# A Nanobody Against a Family 4 Glycosyl Hydrolase

A valine, set between two glutamates on a helix, marked the site where this nanobody met its target, a bacterial alpha-galactosidase/6-phospho-beta-glucosidase of glycosyl hydrolase family 4. All structures and outcomes here were computed, and none was checked by experiment.

Target sequence, possibly one domain of the enzyme: MTKFSVVVAGGGSTFTPGIVLMLLVNQDRFPLRALKFYDNDGARQEVIAEACKVILKEKAPDIAFSYTTDPEVAFSDVDFVMAHIRVGKYPMRETG

Starting nanobody: EVQLVESGGGLVQAGGSLGLSCSASGLDQDWLHMGWYRQAPGKQREFVARIQEDFETTYADTVKGRFTISRDNAKNTVYLQMNSLKPEDTAVYYCSSFSRDFIMYWGQGTLVTVSS

Here is the predicted structure of the unmutated complex.
């Protein structure tokens, strides 16, 4: 079975952890070999990405995970790009 | 209720050392990473150090080799040992926590003043 490489554009978004959880739940139908985050805001992305790294080490350690602010690195060797859509397309997280 | 409480701030001479601590309540092993940020007057808050739930650490380049982040075996307390302090380290230091609810929590801050 082919495993996919995915980049999440907007890795520093508060919606990104929900995308990661959705991908983990759906691995049987959409298996991953690699997951990358891309965001031009490196500081914001690092906060989210380092949290998601812990989750990925626990639940799917075979997925290669990385993040970058360099779009050339981000979009190399990528099968799919997931971009945030502001209204209704991804799981919404209520801020506490 | 999540509550982060910093302690250990104060006045110290350049070249000196100071230890900060941060106790988290209401998070009971739910954090993914904890860390320290600082904000000097007129500047944006900047990253200092982070420790992951699995003990992996990351440091800002400006503090590498001088500052050490650590935690006790109970996962809800982190420390920042600051050695070889410089006047440019003067800032309000904030403890941060990123929990499994994907919310970032902040402490109230503790002032560190490094005199020349």

Residues are numbered sequentially along each chain, without an antibody numbering scheme. The valine was target V47, flanked by E46 and E50, and the helical surface continued through A51, V54, I55 and E58. Each variant was built from, and compared with, the best design so far, called the parent sequence.

## 1. L32E, R50Q and R100L

The predicted affinity conferred by L32E, R50Q and R100L trailed far behind that of the parent sequence. Binder L32, in CDR1, had rested on target A51, V54 and I55. Binder R50 (CDR2) and R100 (CDR3) had formed salt bridges with target E46 and E58, respectively. The variant could not be placed reliably, perhaps because it removed both bridges while putting a charge on a nonpolar patch.

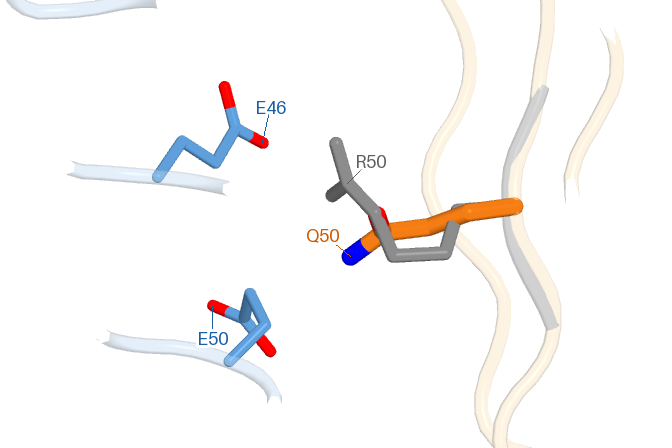
R50Q overlaid on the parent's pose near target E46 and E50, with the old side chain gray, the new one orange and target residues blue. Only one of the repeated predictions is pictured each time, with dashes for its possible hydrogen bonds; the description keeps to bonds found in a majority of the models.

## 2. L32F and M104L

According to the prediction, L32F and M104L made the binder worse at holding the target. Binder F32 kept target A51 and I55, but both it and binder Q52 lost V54. In CDR3, L104 touched target V47 as methionine had. The lost contacts suggested that the ring fitted less well than leucine, although neither substitution was tested alone.

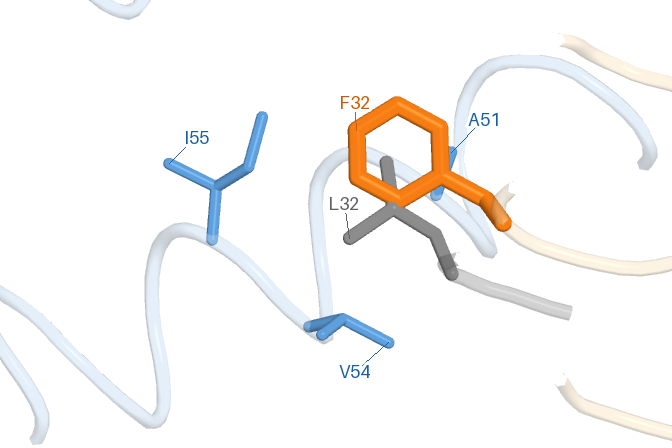
L32F beside target A51, V54 and I55.

## 3. R50H

R50H seemed to hurt binding in the model. Shorter and mostly neutral, histidine gave up the salt bridge to target E46 and lay against V47. The pose shifted, bringing some new packing but breaking hydrogen bonds from binder H33 and Q52 to the target backbone. Arginine's reach and charge probably helped align the partners.

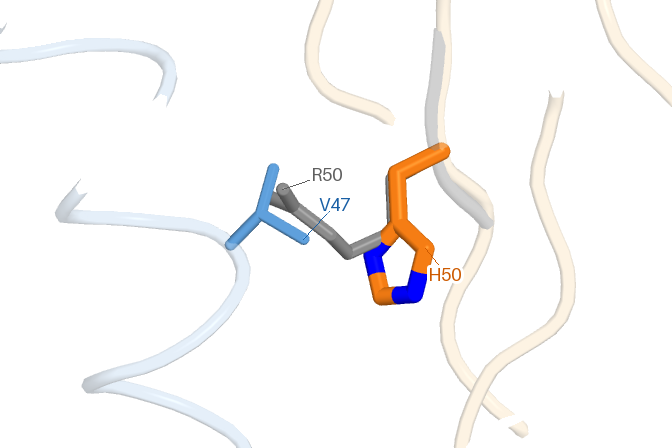
R50H near target V47, with the old binder overlaid on the new pose.

## 4. T58K and F102W

Compared with the parent sequence, the binder carrying T58K and F102W showed a loss of predicted affinity. Binder T58, in CDR2, had only grazed target E46, whereas F102, in CDR3, had covered nonpolar P17, L21 and I55. Both replacements added bulk, but with no dependable pose, the loss could not be traced to either.

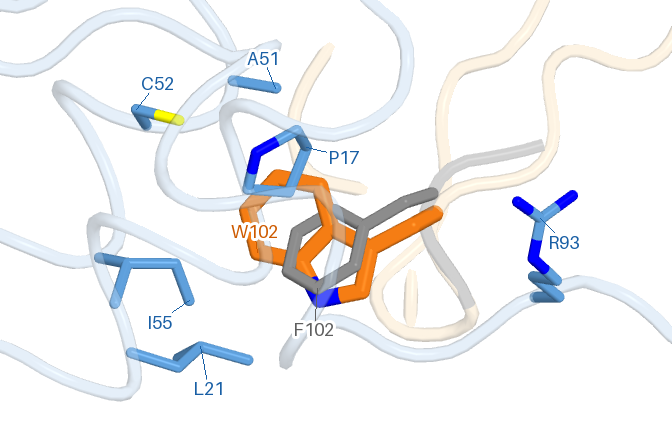
F102W among target P17, L21, A51, C52, I55 and R93.

## 5. H33M, F55G and F98I

With the parent sequence as the baseline, H33M, F55G and F98I sharply lowered predicted affinity, and no clear pose emerged. Binder H33 (CDR1) had hydrogen-bonded to the backbone of target V47, which methionine's side chain could not replicate. Binder F98 (CDR3) had covered target V47, I48 and A51, while F55 (CDR2) had no lasting contact. Disturbing two central contacts together plausibly explained the loss.

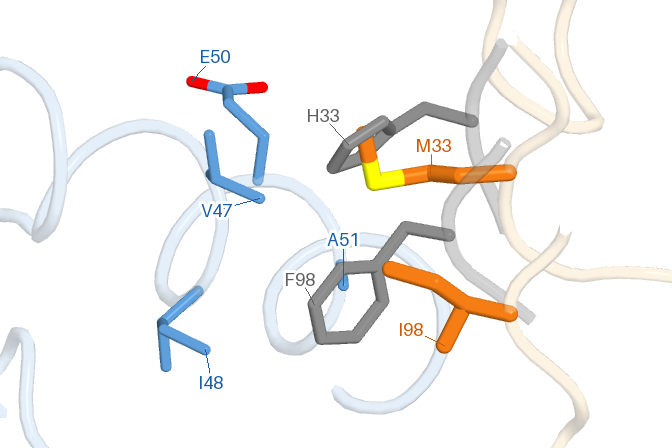
H33M and F98I beside target V47, I48, E50 and A51.

## 6. S96V

The computed affinity conferred by S96V fell far below that of the parent sequence, leaving the binding geometry unresolved. Binder S96, at the base of CDR3, had made no stable target contact, so contacts offered no explanation. A branched side chain may have disturbed the loop's footing.

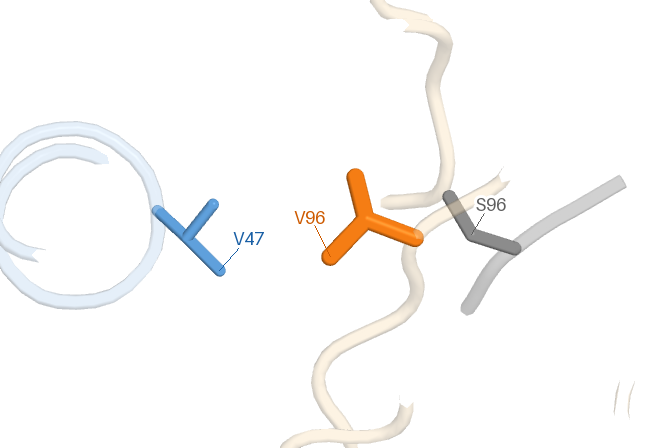
S96V near target V47.

## 7. Q52Y, E56S and M104L

According to the prediction, Q52Y, E56S and M104L made the binder better at holding the target. In CDR2, Y52 kept a hydrogen bond to target E50, though not glutamine's backbone bond or V54 contact. E56S removed a negative charge near target E50, while salt bridges from binder E56 and D54 to target K57 disappeared.

Binder L104 now touched target M92 and E94 as well as V47, and its backbone hydrogen-bonded to those of R93 and T95. Binder F102 also gained target M92 and a backbone bond to R93. This pairing with a target strand may have driven the gain, but M104L had not produced it in variant 2 and could not be credited alone. All three substitutions entered the parent sequence.

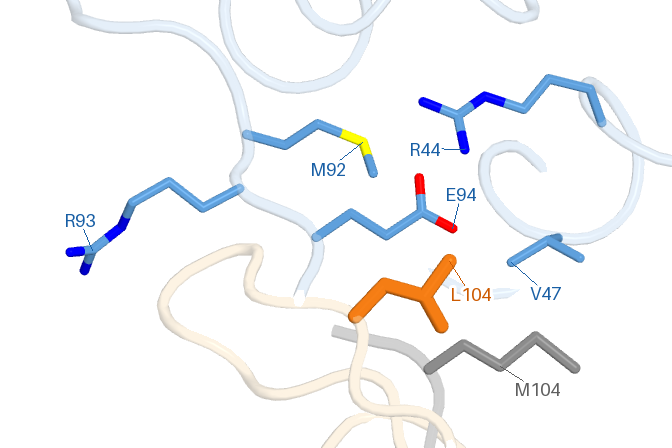
M104L among target R44, V47, M92, R93 and E94.

## 8. L32I, R50K and F102Y

L32I, R50K and F102Y seemed to hurt modelled binding severely, and no trustworthy pose remained. Isoleucine changed the shape presented to target A51, V54 and I55, lysine shortened the reach toward E46, and tyrosine brought a hydroxyl to the nonpolar patch around P17 and L21. Any of these conservative changes might have been responsible.

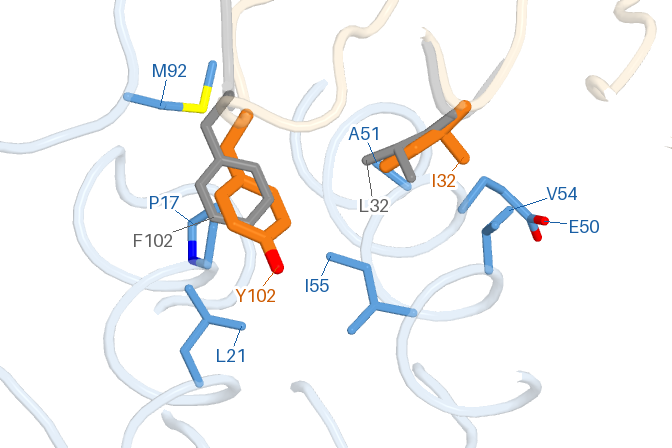
F102Y and L32I overlaid on the parent's pose near target P17, L21, A51, V54, I55 and M92.

## 9. R50Y, F98K and L104Q

Relative to the parent sequence, the binder carrying R50Y, F98K and L104Q showed a large loss of predicted affinity. Its placement was uncertain. Binder F98 and L104 had both covered target V47 and M92, so polar replacements probably spoiled that packing, while tyrosine could not keep the salt bridge to E46.

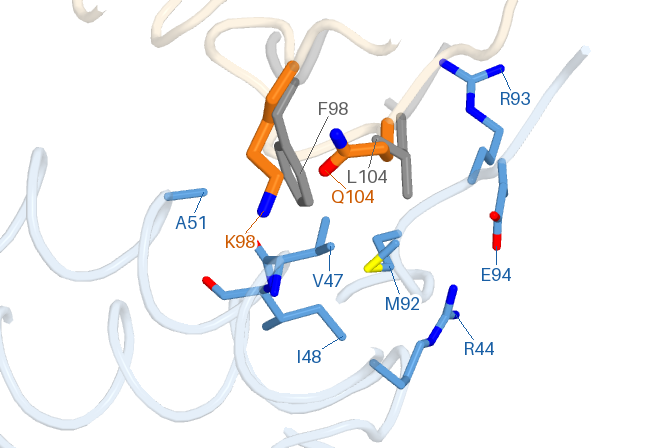
L104Q and F98K overlaid on the parent's pose near target V47, I48, A51, M92 and E94.

## 10. R50D and Y52K

Against the parent sequence, R50D and Y52K greatly lowered computed affinity and yielded no credible pose. Aspartate reversed the charge facing target E46 and E50, likely turning attraction into repulsion. Lysine might have paired with target E50, but lacked the ring that had lain against it.

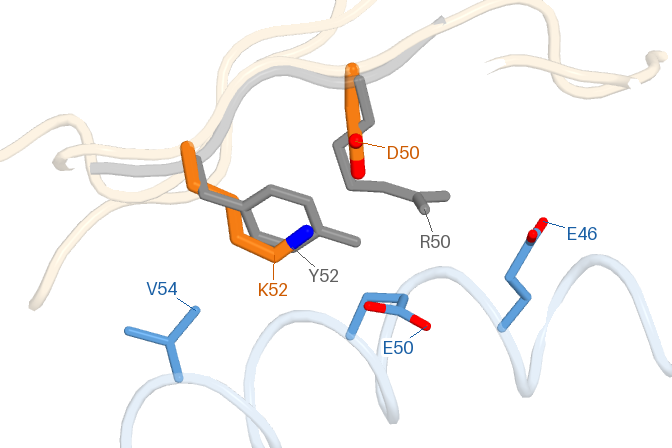
R50D and Y52K overlaid on the parent's pose near target E46, E50 and V54.

## 11. Y52W and F98W

The predicted affinity conferred by Y52W and F98W lagged far behind that of the parent sequence. The model settled on no firm arrangement. Larger rings may have crowded the helix, where binder Y52 had met target E50 and F98 had fitted against V47, I48 and A51.

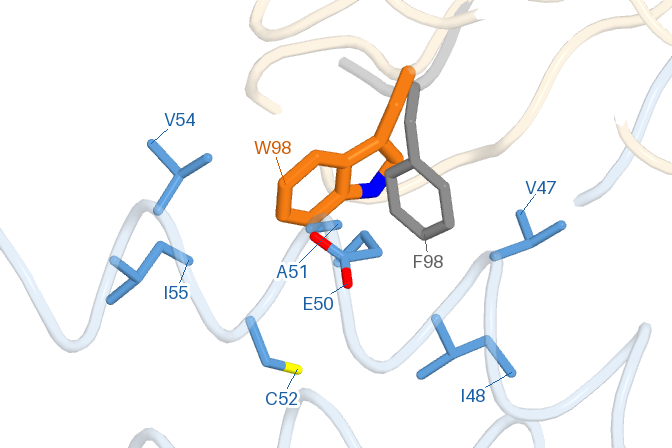
F98W overlaid on the parent's pose near target V47, I48, A51 and I55.

## 12. L32Y

According to the prediction, L32Y made the binder worse at holding the target. Tyrosine retained target A51, V54 and I55, and binder framework residue Y37 gained a hydrogen bond to target E46. However, binder R100 lost its salt bridge to target E58, and binder F98 lost M92. As with phenylalanine, a ring here appeared to unsettle other contacts.

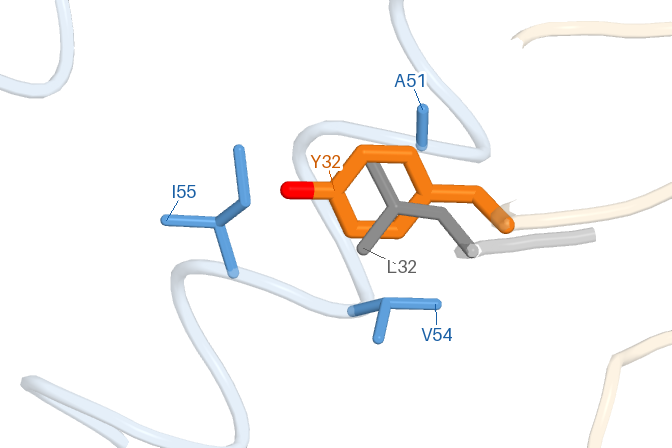
L32Y beside target A51, V54 and I55.

## 13. R50E, D54Q and L104E

R50E, D54Q and L104E seemed to hurt predicted binding badly, with no convincing pose. Binder D54, in CDR2, had merely brushed target K57. The likelier causes were the new negative charges, replacing binder R50 beside target E46 and binder L104 beside target V47, M92 and E94.

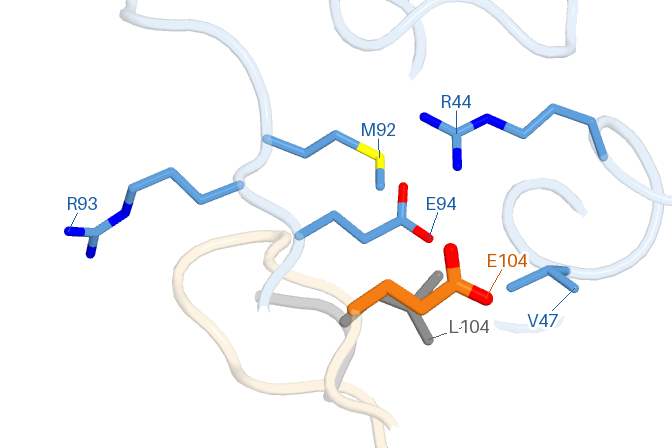
L104E overlaid on the parent's pose near target R44, V47, M92, R93 and E94.

## 14. Y52R

In comparison to the parent sequence, the binder carrying Y52R showed a steep loss of computed affinity. Arginine formed a salt bridge with target E50, replacing tyrosine's hydrogen bond and packing. The contacts did not explain so large a loss, but complementary charge was evidently insufficient here.

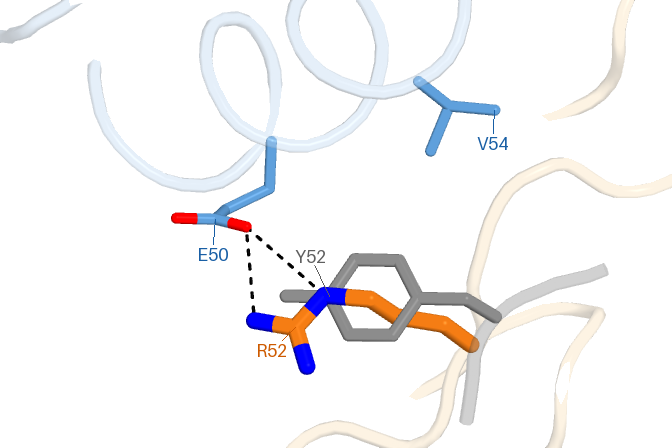
Y52R beside target E50 and V54.

## 15. D28T and F102W

With the parent sequence as the baseline, D28T and F102W raised predicted affinity. Binder position 28, in CDR1, had no persistent contact before or after. Binder W102 kept phenylalanine's contacts and added target A51 and C52, suggesting that it filled the nonpolar patch more completely. F102W had fared poorly in variant 4, with a different companion and parent, so its contribution remained an inference. Both substitutions were carried forward.

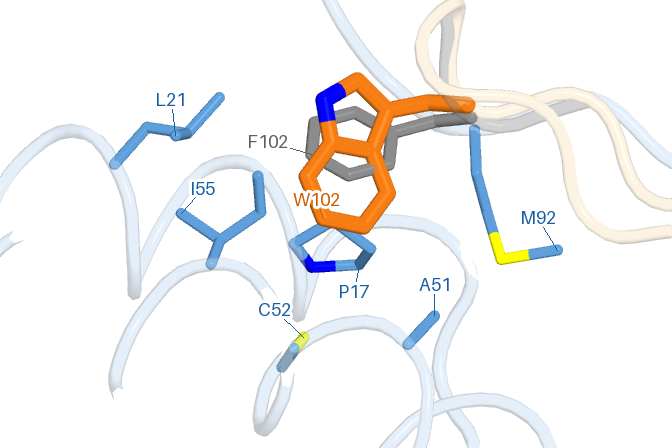
F102W among target P17, L21, A51, C52, I55 and M92.

## 16. L32I, R50K and Y52R

The modelled affinity conferred by L32I, R50K and Y52R fell far short of that of the parent sequence, and no reliable pose was found. Binder Y52 had contacted target E50 and V54, and Y52R alone had already been costly. The roles of isoleucine near target I55 and lysine near E46 therefore remained unclear.

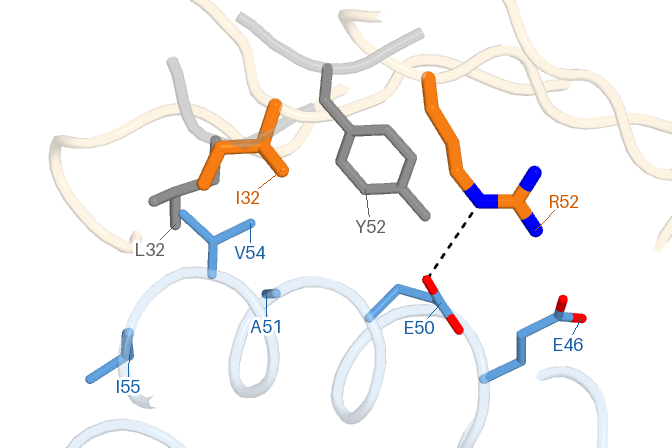
L32I and Y52R beside target E46, E50, A51, V54 and I55.

## 17. M34S

According to the prediction, M34S made the binder better at holding the target, and it was retained. Neither side chain at this CDR1 position made steady target contact, and binder Y52 lost its contact with target V54. The contacts did not account for the gain, which may have arisen within the nanobody.

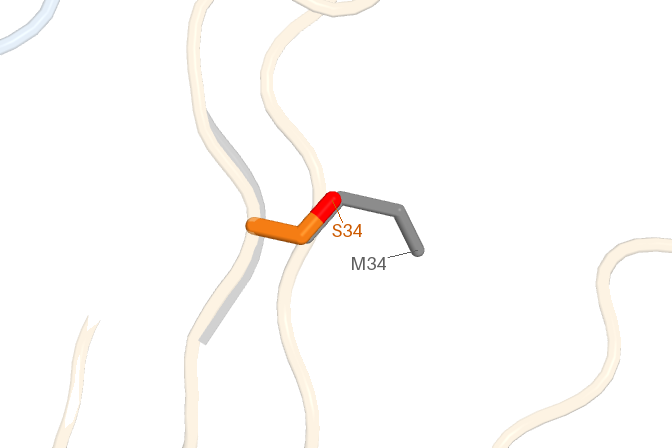
M34S, with no target residue close enough to be drawn.

## What the predictions favored

The best design combined D28T, M34S, Q52Y, E56S, F102W and M104L. It had a confidently modelled interface and was predicted to bind far better than the starting nanobody.

Final sequence: EVQLVESGGGLVQAGGSLGLSCSASGLTQDWLHSGWYRQAPGKQREFVARIYEDFSTTYADTVKGRFTISRDNAKNTVYLQMNSLKPEDTAVYYCSSFSRDWILYWGQGTLVTVSS

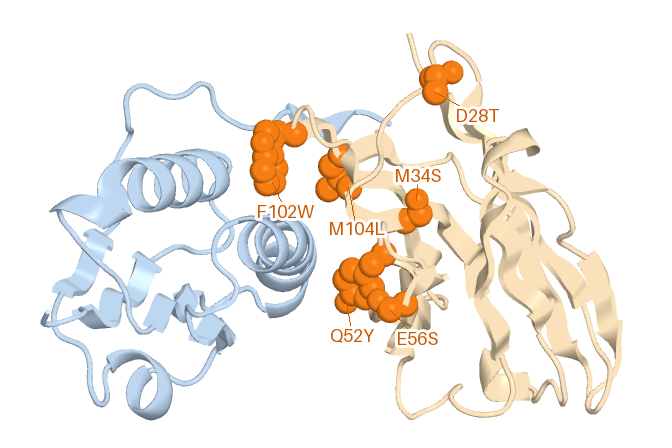
The final complex, with the target pale blue, the binder pale orange and substituted side chains shown as orange spheres.

Along the target helix, the predictions favored nonpolar packing bordered by polar contacts. Binder L32 covered target A51, V54 and I55, binder F98 covered V47 and I48, and binder W102 spread across P17, L21 and C52. Binder R50 and R100 supplied positive charge to target E46 and E58, while binder H33 and Y52 hydrogen-bonded to the V47 backbone and E50, respectively. Along the target strand, binder W102, L104 and framework W106 paired their backbones with R93 and T95, with leucine also packing on V47 and M92.

The predictions disfavored rings at binder position 32, arginine at 52, valine at 96 and every tested replacement of R50. Polar side chains at 98 and 104 also appeared best avoided, although that evidence, like most for R50, came from combined substitutions.